The target is a glutaredoxin domain-containing protein from Planctomycetota, possibly a single domain of it.

Target sequence: MNPTGELLVFTQETCPKCDEAKKKLKAAGMEYKEIRVDTIEGRAEFALHISSINTTPAFYYNGAEYRKVEDVLKQRGK

Starting nanobody, numbered sequentially along the chain: QVQLVESGGGLVQPGGSLRLSCAASGFTFSNYDMNWYRQVPGQGLEWVTSISTGGRTTYADSVKGRFTVSRDNPKSTVSLQMNSLKPEDTGVYYCMAFILGEEINVHWGQGTQVTVSS

Folding the sequences together gives this model.
């Protein structure tokens, strides 16, 4: 598994917590791919990566899923 | 109690056809987008097709033109007609229900085996 692998951020259109998470990722300089779960394509991607989280935002990074952006940020440099 | 039960799998020769069915209970079926995924031996879970609440369909390129998804809301079923089957279609096929509300709700079936072999 690539320790600097692509961060997936699962979001939906009206989601203040998603907006806050994206702001924190940008401020930390962490690149990510946004996947909208309110699209057919995004839903398929969500189901392939996320098994225990039922809210947005949700994060998939280096083979693990996360509920909080802060927990993702802990993985980057440590 | 939410249940999704797939059926119709089996052994078929290349070029053959199978029809999978997924019977749903315990939730308001017509509010959910319905999806088929497959687990191919030696590979991860792969998206196959989706059908929206309004009946719009999408397909993975590998099955387009050969597979047809449909839903019957009064009967709470989604079906997958698979024609011109190939050995690479072998796998466990799962139906999945998805709704985006205040929370995301996802329900998975138990799967049905499809084997395409001479």

Every structure and binding effect described here is a computational prediction, not a measurement.

## Design 1

The substitution p.Asp33Trp replaces a CDR1 residue that lies against target Arg43 and forms a salt bridge with it. This variant is predicted to be a weaker binder than the starting nanobody, which remains the template. No reliable binding mode emerges, possibly because the neutral indole cannot replace the charge pairing.

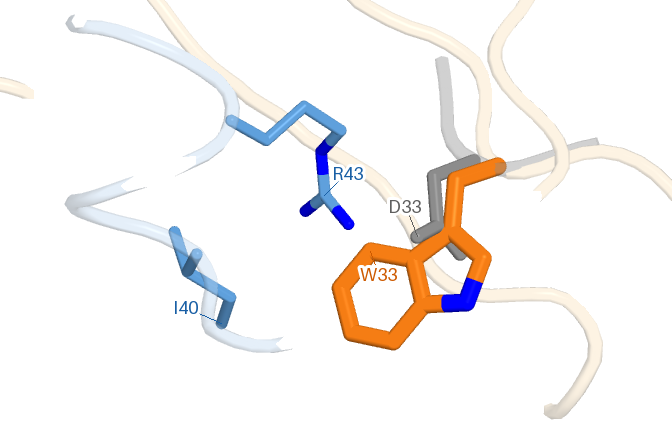
p.Asp33Trp near target Ile40 and Arg43, with the old side chain gray, the new one orange and target residues blue. Each close-up shows one of several predicted models, with close polar atoms joined by dashes; the text follows the consensus of the predictions, so the two can differ.

## Design 2

In p.Ser52Asp/p.Glu103Tyr, CDR2 Ser52 has no persistent target contact, while CDR3 Glu103 touches and hydrogen-bonds to target Asn54. With both substitutions, the complex is expected to be more stable, and this design becomes the template. Asp52 makes no lasting contact either. Tyr103 gives up the hydrogen bond but rests on target Asn54 and Thr55. Broader coverage of this loop by the ring may explain the gain, although neither substitution is tested alone.

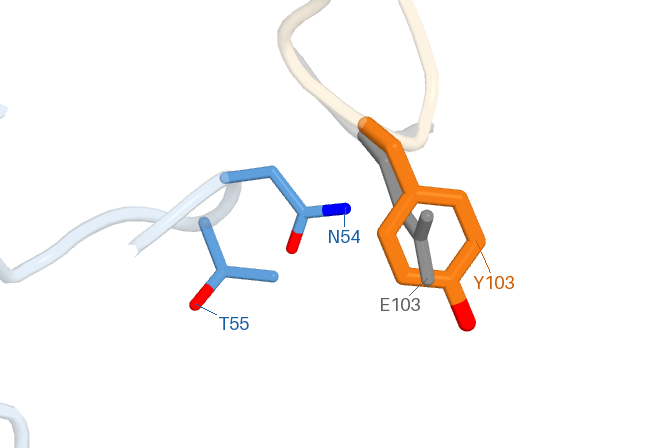
p.Glu103Tyr beside target Asn54 and Thr55.

## Design 3

The substitution p.Ser50Leu alters a CDR2 residue that grazes target Ile40. Modelled binding drops, and the template is kept. Leu50 only brushes target Arg43, suggesting that the added bulk finds no useful hydrophobic partner.

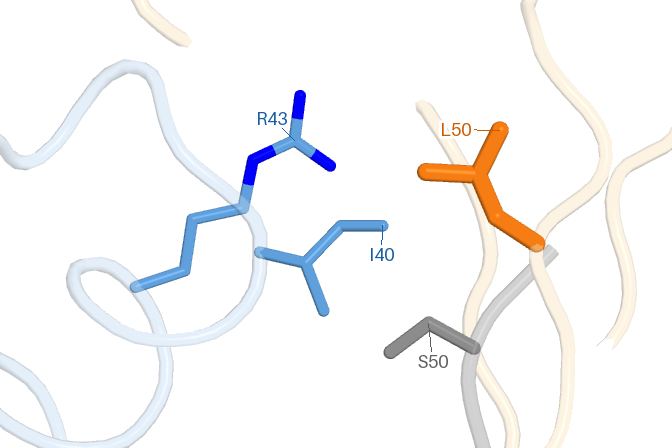
p.Ser50Leu with target Ile40 and Arg43.

## Design 4

In p.Ser50Ala/p.Gly101Val, Ser50 lightly touches target Ile40 and CDR3 Gly101 has no regular contact. The variant is predicted to bind far more weakly than the template, with no dependable placement on the target. Valine may restrict a loop conformation that glycine permits, or the serine hydroxyl may matter; the pair does not distinguish these possibilities.

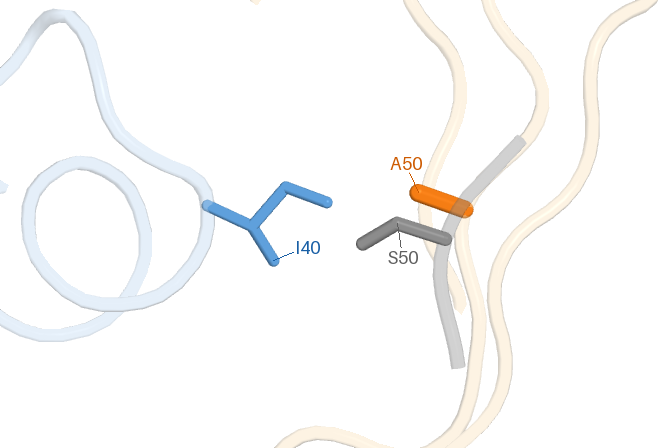
p.Ser50Ala near target Ile40.

## Design 5

The pair p.Leu100Tyr/p.Ile104Met changes two CDR3 residues. Leu100 rests on target Val37 and Asp38, while Ile104 lies against target Phe46 and Asn54, sharing a backbone hydrogen bond with the latter. The resulting complex is computed to be less stable, so neither substitution is adopted.

Met104 keeps those interactions and also reaches target Val37, Thr55 and Thr56. Binder Phe98 gains target Phe46, and the Gly101 backbone hydrogen-bonds to target Gln12. Tyr100, however, retains only target Asp38. Losing leucine's nonpolar fit against Val37 may outweigh the added contacts.

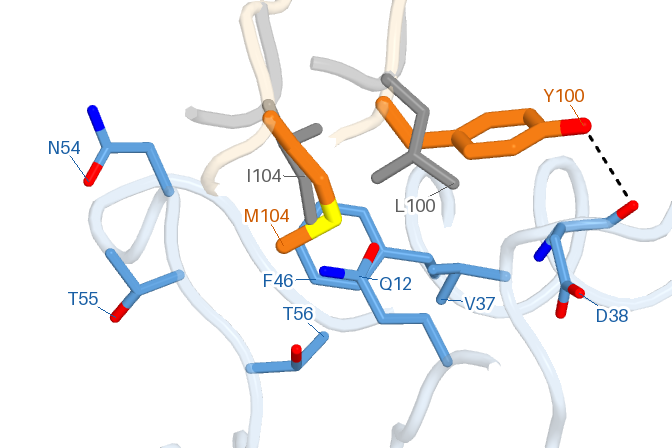
p.Leu100Tyr/p.Ile104Met among target Gln12, Val37, Asp38, Phe46 and Asn54.

## Design 6

Both residues replaced in p.Ser50Lys/p.Thr58Val belong to CDR2 and make glancing contact with target Ile40. Predicted binding falls sharply, no convincing pose is found, and the template stands. A long, positive lysine near target Arg43 is a plausible cause, but the lost Thr58 hydroxyl could also contribute.

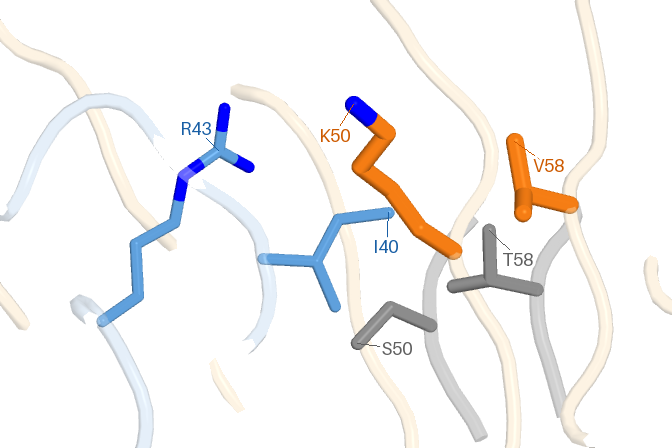
p.Ser50Lys/p.Thr58Val near target Ile40 and Arg43.

## Design 7

The pair p.Asp33Asn/p.Ile104Val neutralizes the salt-bridge partner of target Arg43 and shortens the side chain lying on target Phe46 and Asn54. This variant is a weaker predicted binder than the template and is set aside. Asn33 scarcely reaches the arginine, whereas Val104 preserves the isoleucine's contacts and backbone hydrogen bond. Binder Leu100 gains target Gln12. The missing charge pair is the more visible loss, though the smaller valine may share responsibility.

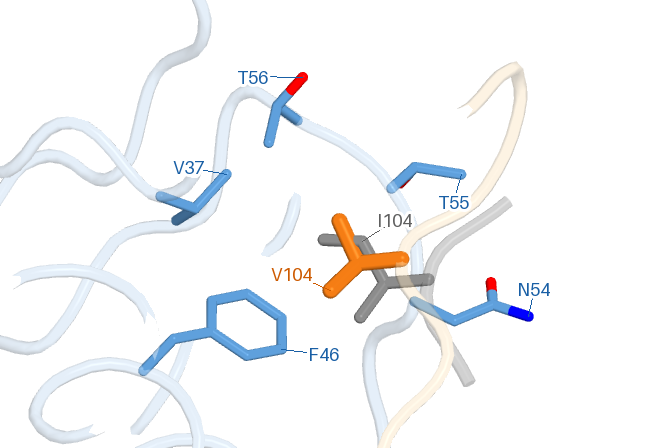
p.Ile104Val with target Val37, Phe46 and Asn54.

## Design 8

In p.Phe98Leu/p.Ile104Leu, CDR3 Phe98 lies against target Arg43, and Ile104 against target Phe46 and Asn54. The complex is expected to be much less stable than the template's, and no reliable pose is obtained. Both positions remain hydrophobic, which suggests that side-chain shape matters at one or both.

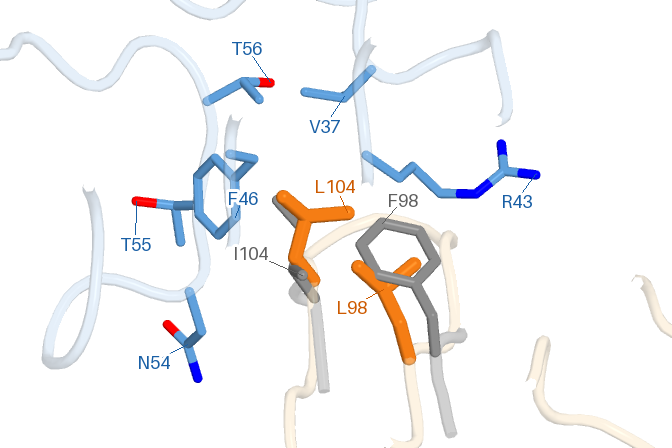
p.Phe98Leu/p.Ile104Leu around target Arg43, Phe46 and Asn54.

## Design 9

The pair p.Ser50Val/p.Val106Ala alters the serine that skims target Ile40 and a CDR3 valine resting on target Phe46. Binding declines in the model, leaving the template unchanged. Val50 only grazes target Ile40 and Arg43, and Ala106 has no sustained contact. Binder Asp33 also packs less closely against the arginine. Uncovering the target's phenylalanine probably costs hydrophobic contact that Val50 does not repay.

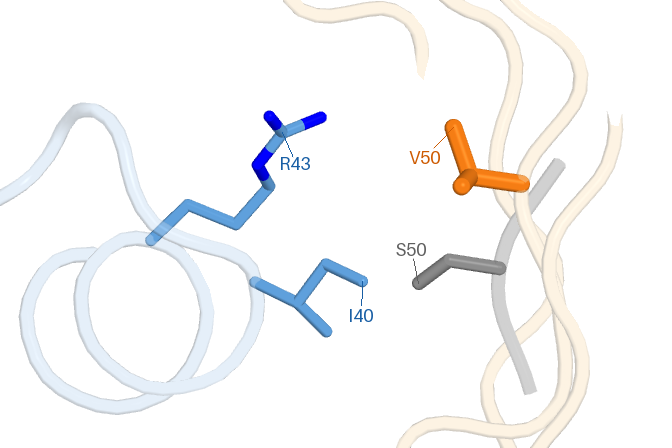
p.Ser50Val beside target Ile40 and Arg43.

## Design 10

In p.Phe98Leu/p.Ile104Gln, the original residues again contact target Arg43 (Phe98) and target Phe46 and Asn54 (Ile104). The variant is predicted to be a far weaker binder than the template and has no well-defined pose. A polar amide may suit Phe46 poorly, but Leu98 is shared with design 8 and could underlie both results.

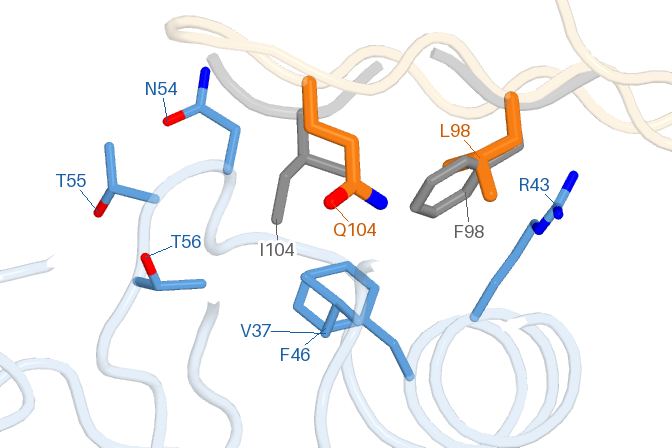
p.Phe98Leu/p.Ile104Gln laid onto the template's pose, with target Arg43, Phe46 and Asn54.

## Design 11

The substitution p.Asp33Trp again removes the salt bridge to target Arg43, now in a template carrying Asp52 and Tyr103. The complex is computed to be about as stable as before, and Asp33 is retained.

Trp33 lies against the arginine. Binder Phe98, Leu100 and Ile104 gain target Phe46, Gln12 and Thr55, respectively, while framework Leu45 and Trp47 lose target Leu48 and Ile40. Indole packing and the extra CDR3 contacts may offset the losses. The contrast with design 1 suggests that dependence on the salt bridge varies with the rest of the binder.

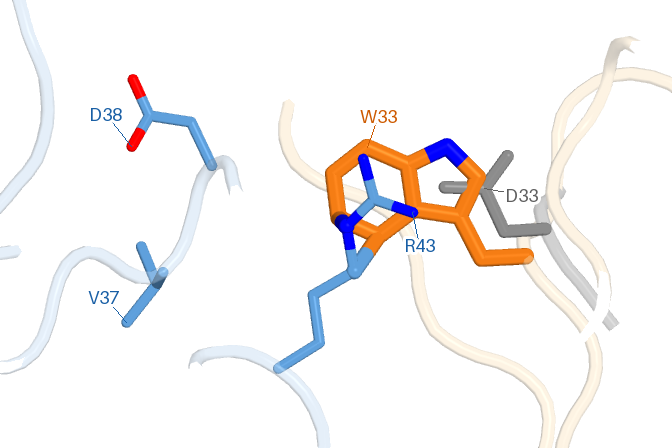
p.Asp33Trp with target Val37, Asp38 and Arg43.

## Design 12

The substitution p.Val106Met lengthens a side chain that touches target Phe46. Predicted binding rises, and the variant becomes the template. Met106 spans target Phe46 and Ala47. Framework Tyr37 also gains Ala47, while Trp47 loses target Ile40. The flexible, nonpolar methionine probably covers this hydrophobic helix face more fully, consistent with the decline seen in the design containing Ala106.

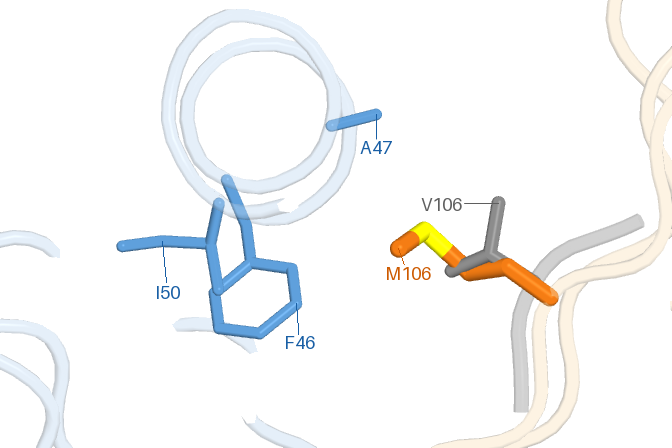
p.Val106Met with target Phe46, Ala47 and Ile50.

## Design 13

The pair p.Phe98Pro/p.Tyr103Ser removes two aromatic rings, one against target Arg43 and the other on target Asn54 and Thr55. The variant is expected to bind much more weakly than the template and is not kept.

Pro98 still meets the arginine, but Ser103 hardly reaches Asn54. Binder Leu100 loses target Val37 and Asp38, and Thr58 loses target Ile40. New contacts from binder Asp33 and Ser50 to Ile40, and from Met106 to Arg43, apparently do not compensate. Proline may distort CDR3 while serine leaves the target loop uncovered.

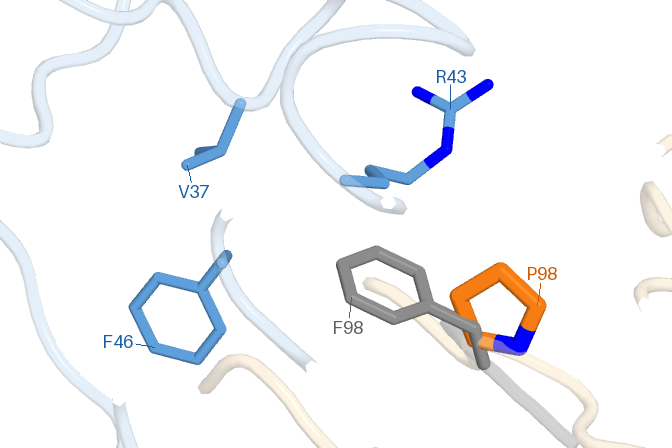
p.Phe98Pro near target Val37, Arg43 and Phe46.

## Design 14

In p.Phe98Ile/p.Ile99Phe, Phe98 contacts target Arg43 and its CDR3 neighbor Ile99 has no consistent target partner. With this exchange, the modelled complex is more stable, and both substitutions enter the template.

Ile98 stays on the arginine, and Phe99 makes no lasting contact. Binder Ser50 settles against target Ile40 as Thr58 leaves it, and Tyr37 loses target Ala47. These contacts do not explain the gain; a better-supported CDR3 conformation is one possibility.

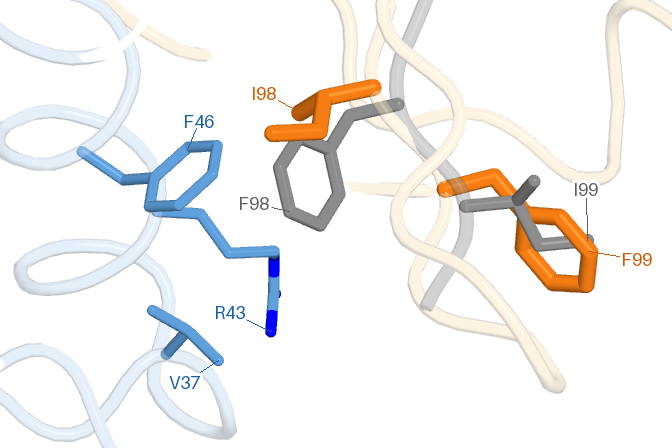
p.Phe98Ile/p.Ile99Phe with target Val37, Arg43 and Phe46.

## Design 15

The pair p.Ile98Leu/p.Leu100Glu replaces the residues lying on target Arg43 and on target Val37 and Asp38, respectively. Computed binding drops steeply, so the template is retained.

Leu98 still touches the arginine. Glu100 hydrogen-bonds to target Gln12 but loses Val37 and places its negative charge beside Asp38. Binder Tyr103 loses target Asn54, while Tyr37 regains target Ala47. Charge repulsion is a plausible penalty, although its effect cannot be separated from that of Leu98.

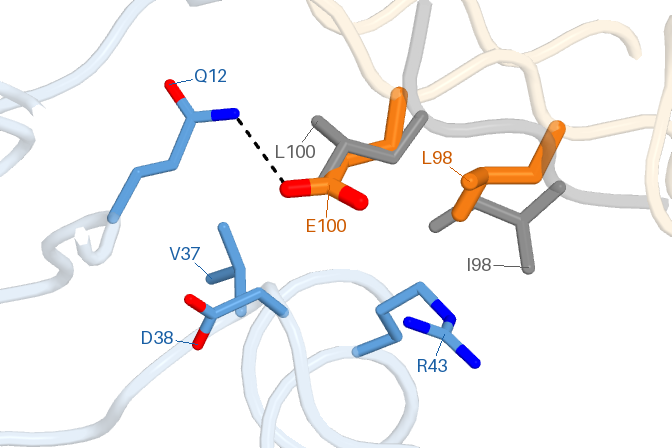
p.Ile98Leu/p.Leu100Glu with target Gln12, Val37, Asp38 and Arg43.

## Design 16

In p.Asp52Ser/p.Ile104Met, Asp52 grazes target Ile40, and Ile104 lies on target Phe46 and Asn54 with its backbone hydrogen bond to Asn54. The variant is a stronger predicted binder and becomes the template.

The restored Ser52 still just brushes Ile40. Met104 keeps the isoleucine's interactions and extends to target Val37 and Arg43, while binder Trp47 and Leu100 lose target Ala44 and Asp38. Methionine plausibly fills the space between the target's helix and loops, though Ser52 may contribute. This result hints that Tyr100 is the liability in design 5, but the templates differ.

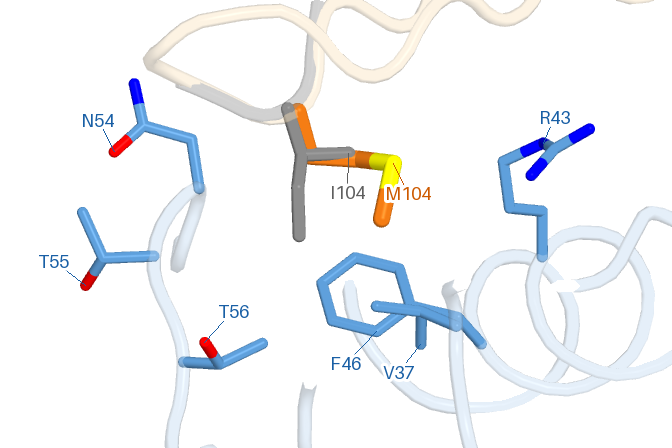
p.Ile104Met among target Val37, Arg43, Phe46 and Asn54.

## Design 17

The substitution p.Ser52Tyr enlarges a residue in slight contact with target Ile40. The complex is predicted to be far less stable, with no credible pose, and Ser52 stays. Since the smaller serine and aspartate are both accommodated, the ring probably crowds this edge of the interface.

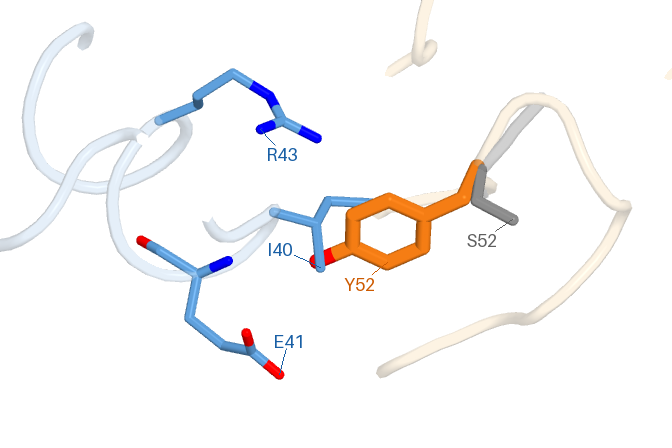
p.Ser52Tyr laid onto the template's pose, near target Ile40, Glu41 and Arg43.

## Design 18

In p.Asp33Lys/p.Ser52Glu, Asp33 touches target Ile40 and forms the salt bridge with target Arg43, while Ser52 skims Ile40. Modelled binding falls greatly, no reliable pose remains, and the template is unchanged. Lys33 would face a like charge in Arg43, and Glu52 could be too long or lie too near target Glu41. Either could account for the loss.

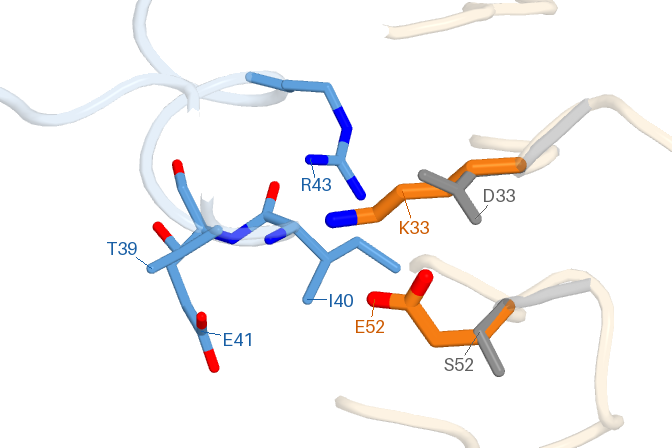
p.Asp33Lys/p.Ser52Glu laid onto the template's pose, with target Thr39, Ile40, Glu41 and Arg43.

## Design 19

The substitution p.Ile98Leu moves the branch point of the side chain resting on target Arg43. This variant is predicted to be a much weaker binder than the template and is not adopted.

Leu98 still touches the arginine, but the binder shifts. Its Asp33 loses both the salt bridge and target Ile40, and its Tyr37 loses a hydrogen bond to the backbone of target Ala44. Binder Trp47 and Leu100 gain target Ile40 and Asp38, and the Gly101 backbone bonds to target Gln12. Leucine's shape appears to disturb the seating of the whole binder, which may also contribute to designs 8, 10 and 15.

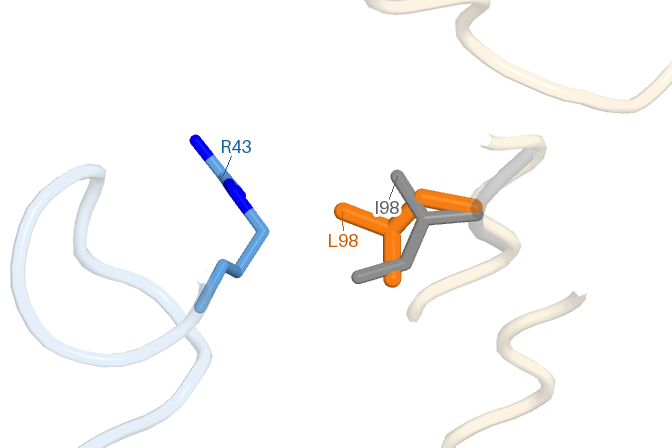
p.Ile98Leu beside target Arg43, with the template laid onto the variant's pose.

## Final design and target preferences

The best overall is design 16, which carries p.Phe98Ile/p.Ile99Phe/p.Glu103Tyr/p.Ile104Met/p.Val106Met relative to the starting nanobody. It is predicted to bind far better than the start, with a confidently modelled interface.

Final sequence: QVQLVESGGGLVQPGGSLRLSCAASGFTFSNYDMNWYRQVPGQGLEWVTSISTGGRTTYADSVKGRFTVSRDNPKSTVSLQMNSLKPEDTGVYYCMAIFLGEYMNMHWGQGTQVTVSS

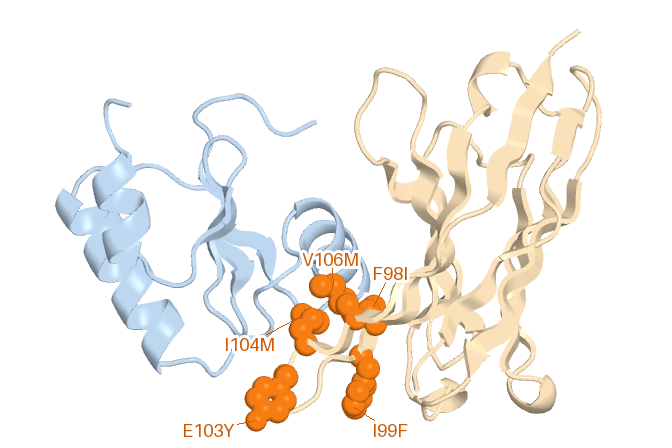
The final complex, with the target pale blue, the binder pale orange and side chains that differ from the start as orange spheres.

The predictions favor hydrophobic coverage of the target helix running through Ile40 to Leu48, together with a partner for its Arg43. Binder Asp33 supplies the salt bridge, and Ile98, introduced together with Phe99, lies against the same arginine. Long, flexible nonpolar side chains suit the region around target Phe46: Met106 extends to Ala47, and Met104 reaches Val37 and Arg43 while bonding to the Asn54 backbone. Of the retained substitutions, only Met106 is tested alone.

On the target loops, the favored designs place nonpolar Leu100 against Gln12 and Val37, and aromatic Tyr103 against Asn54 and Thr55. Binder Tyr37, Leu45, Met96 and Trp108 complete the interface around target Ala44, Ala47 and Leu48.

The predictions argue most directly against leucine at binder position 98 and against bulk at positions 50 and 52, where serine serves well. Paired substitutions also caution against positive charge near target Arg43, negative charge near target Asp38, shortening binder residues 103 or 106, and replacing Gly101 with valine or Leu100 with tyrosine.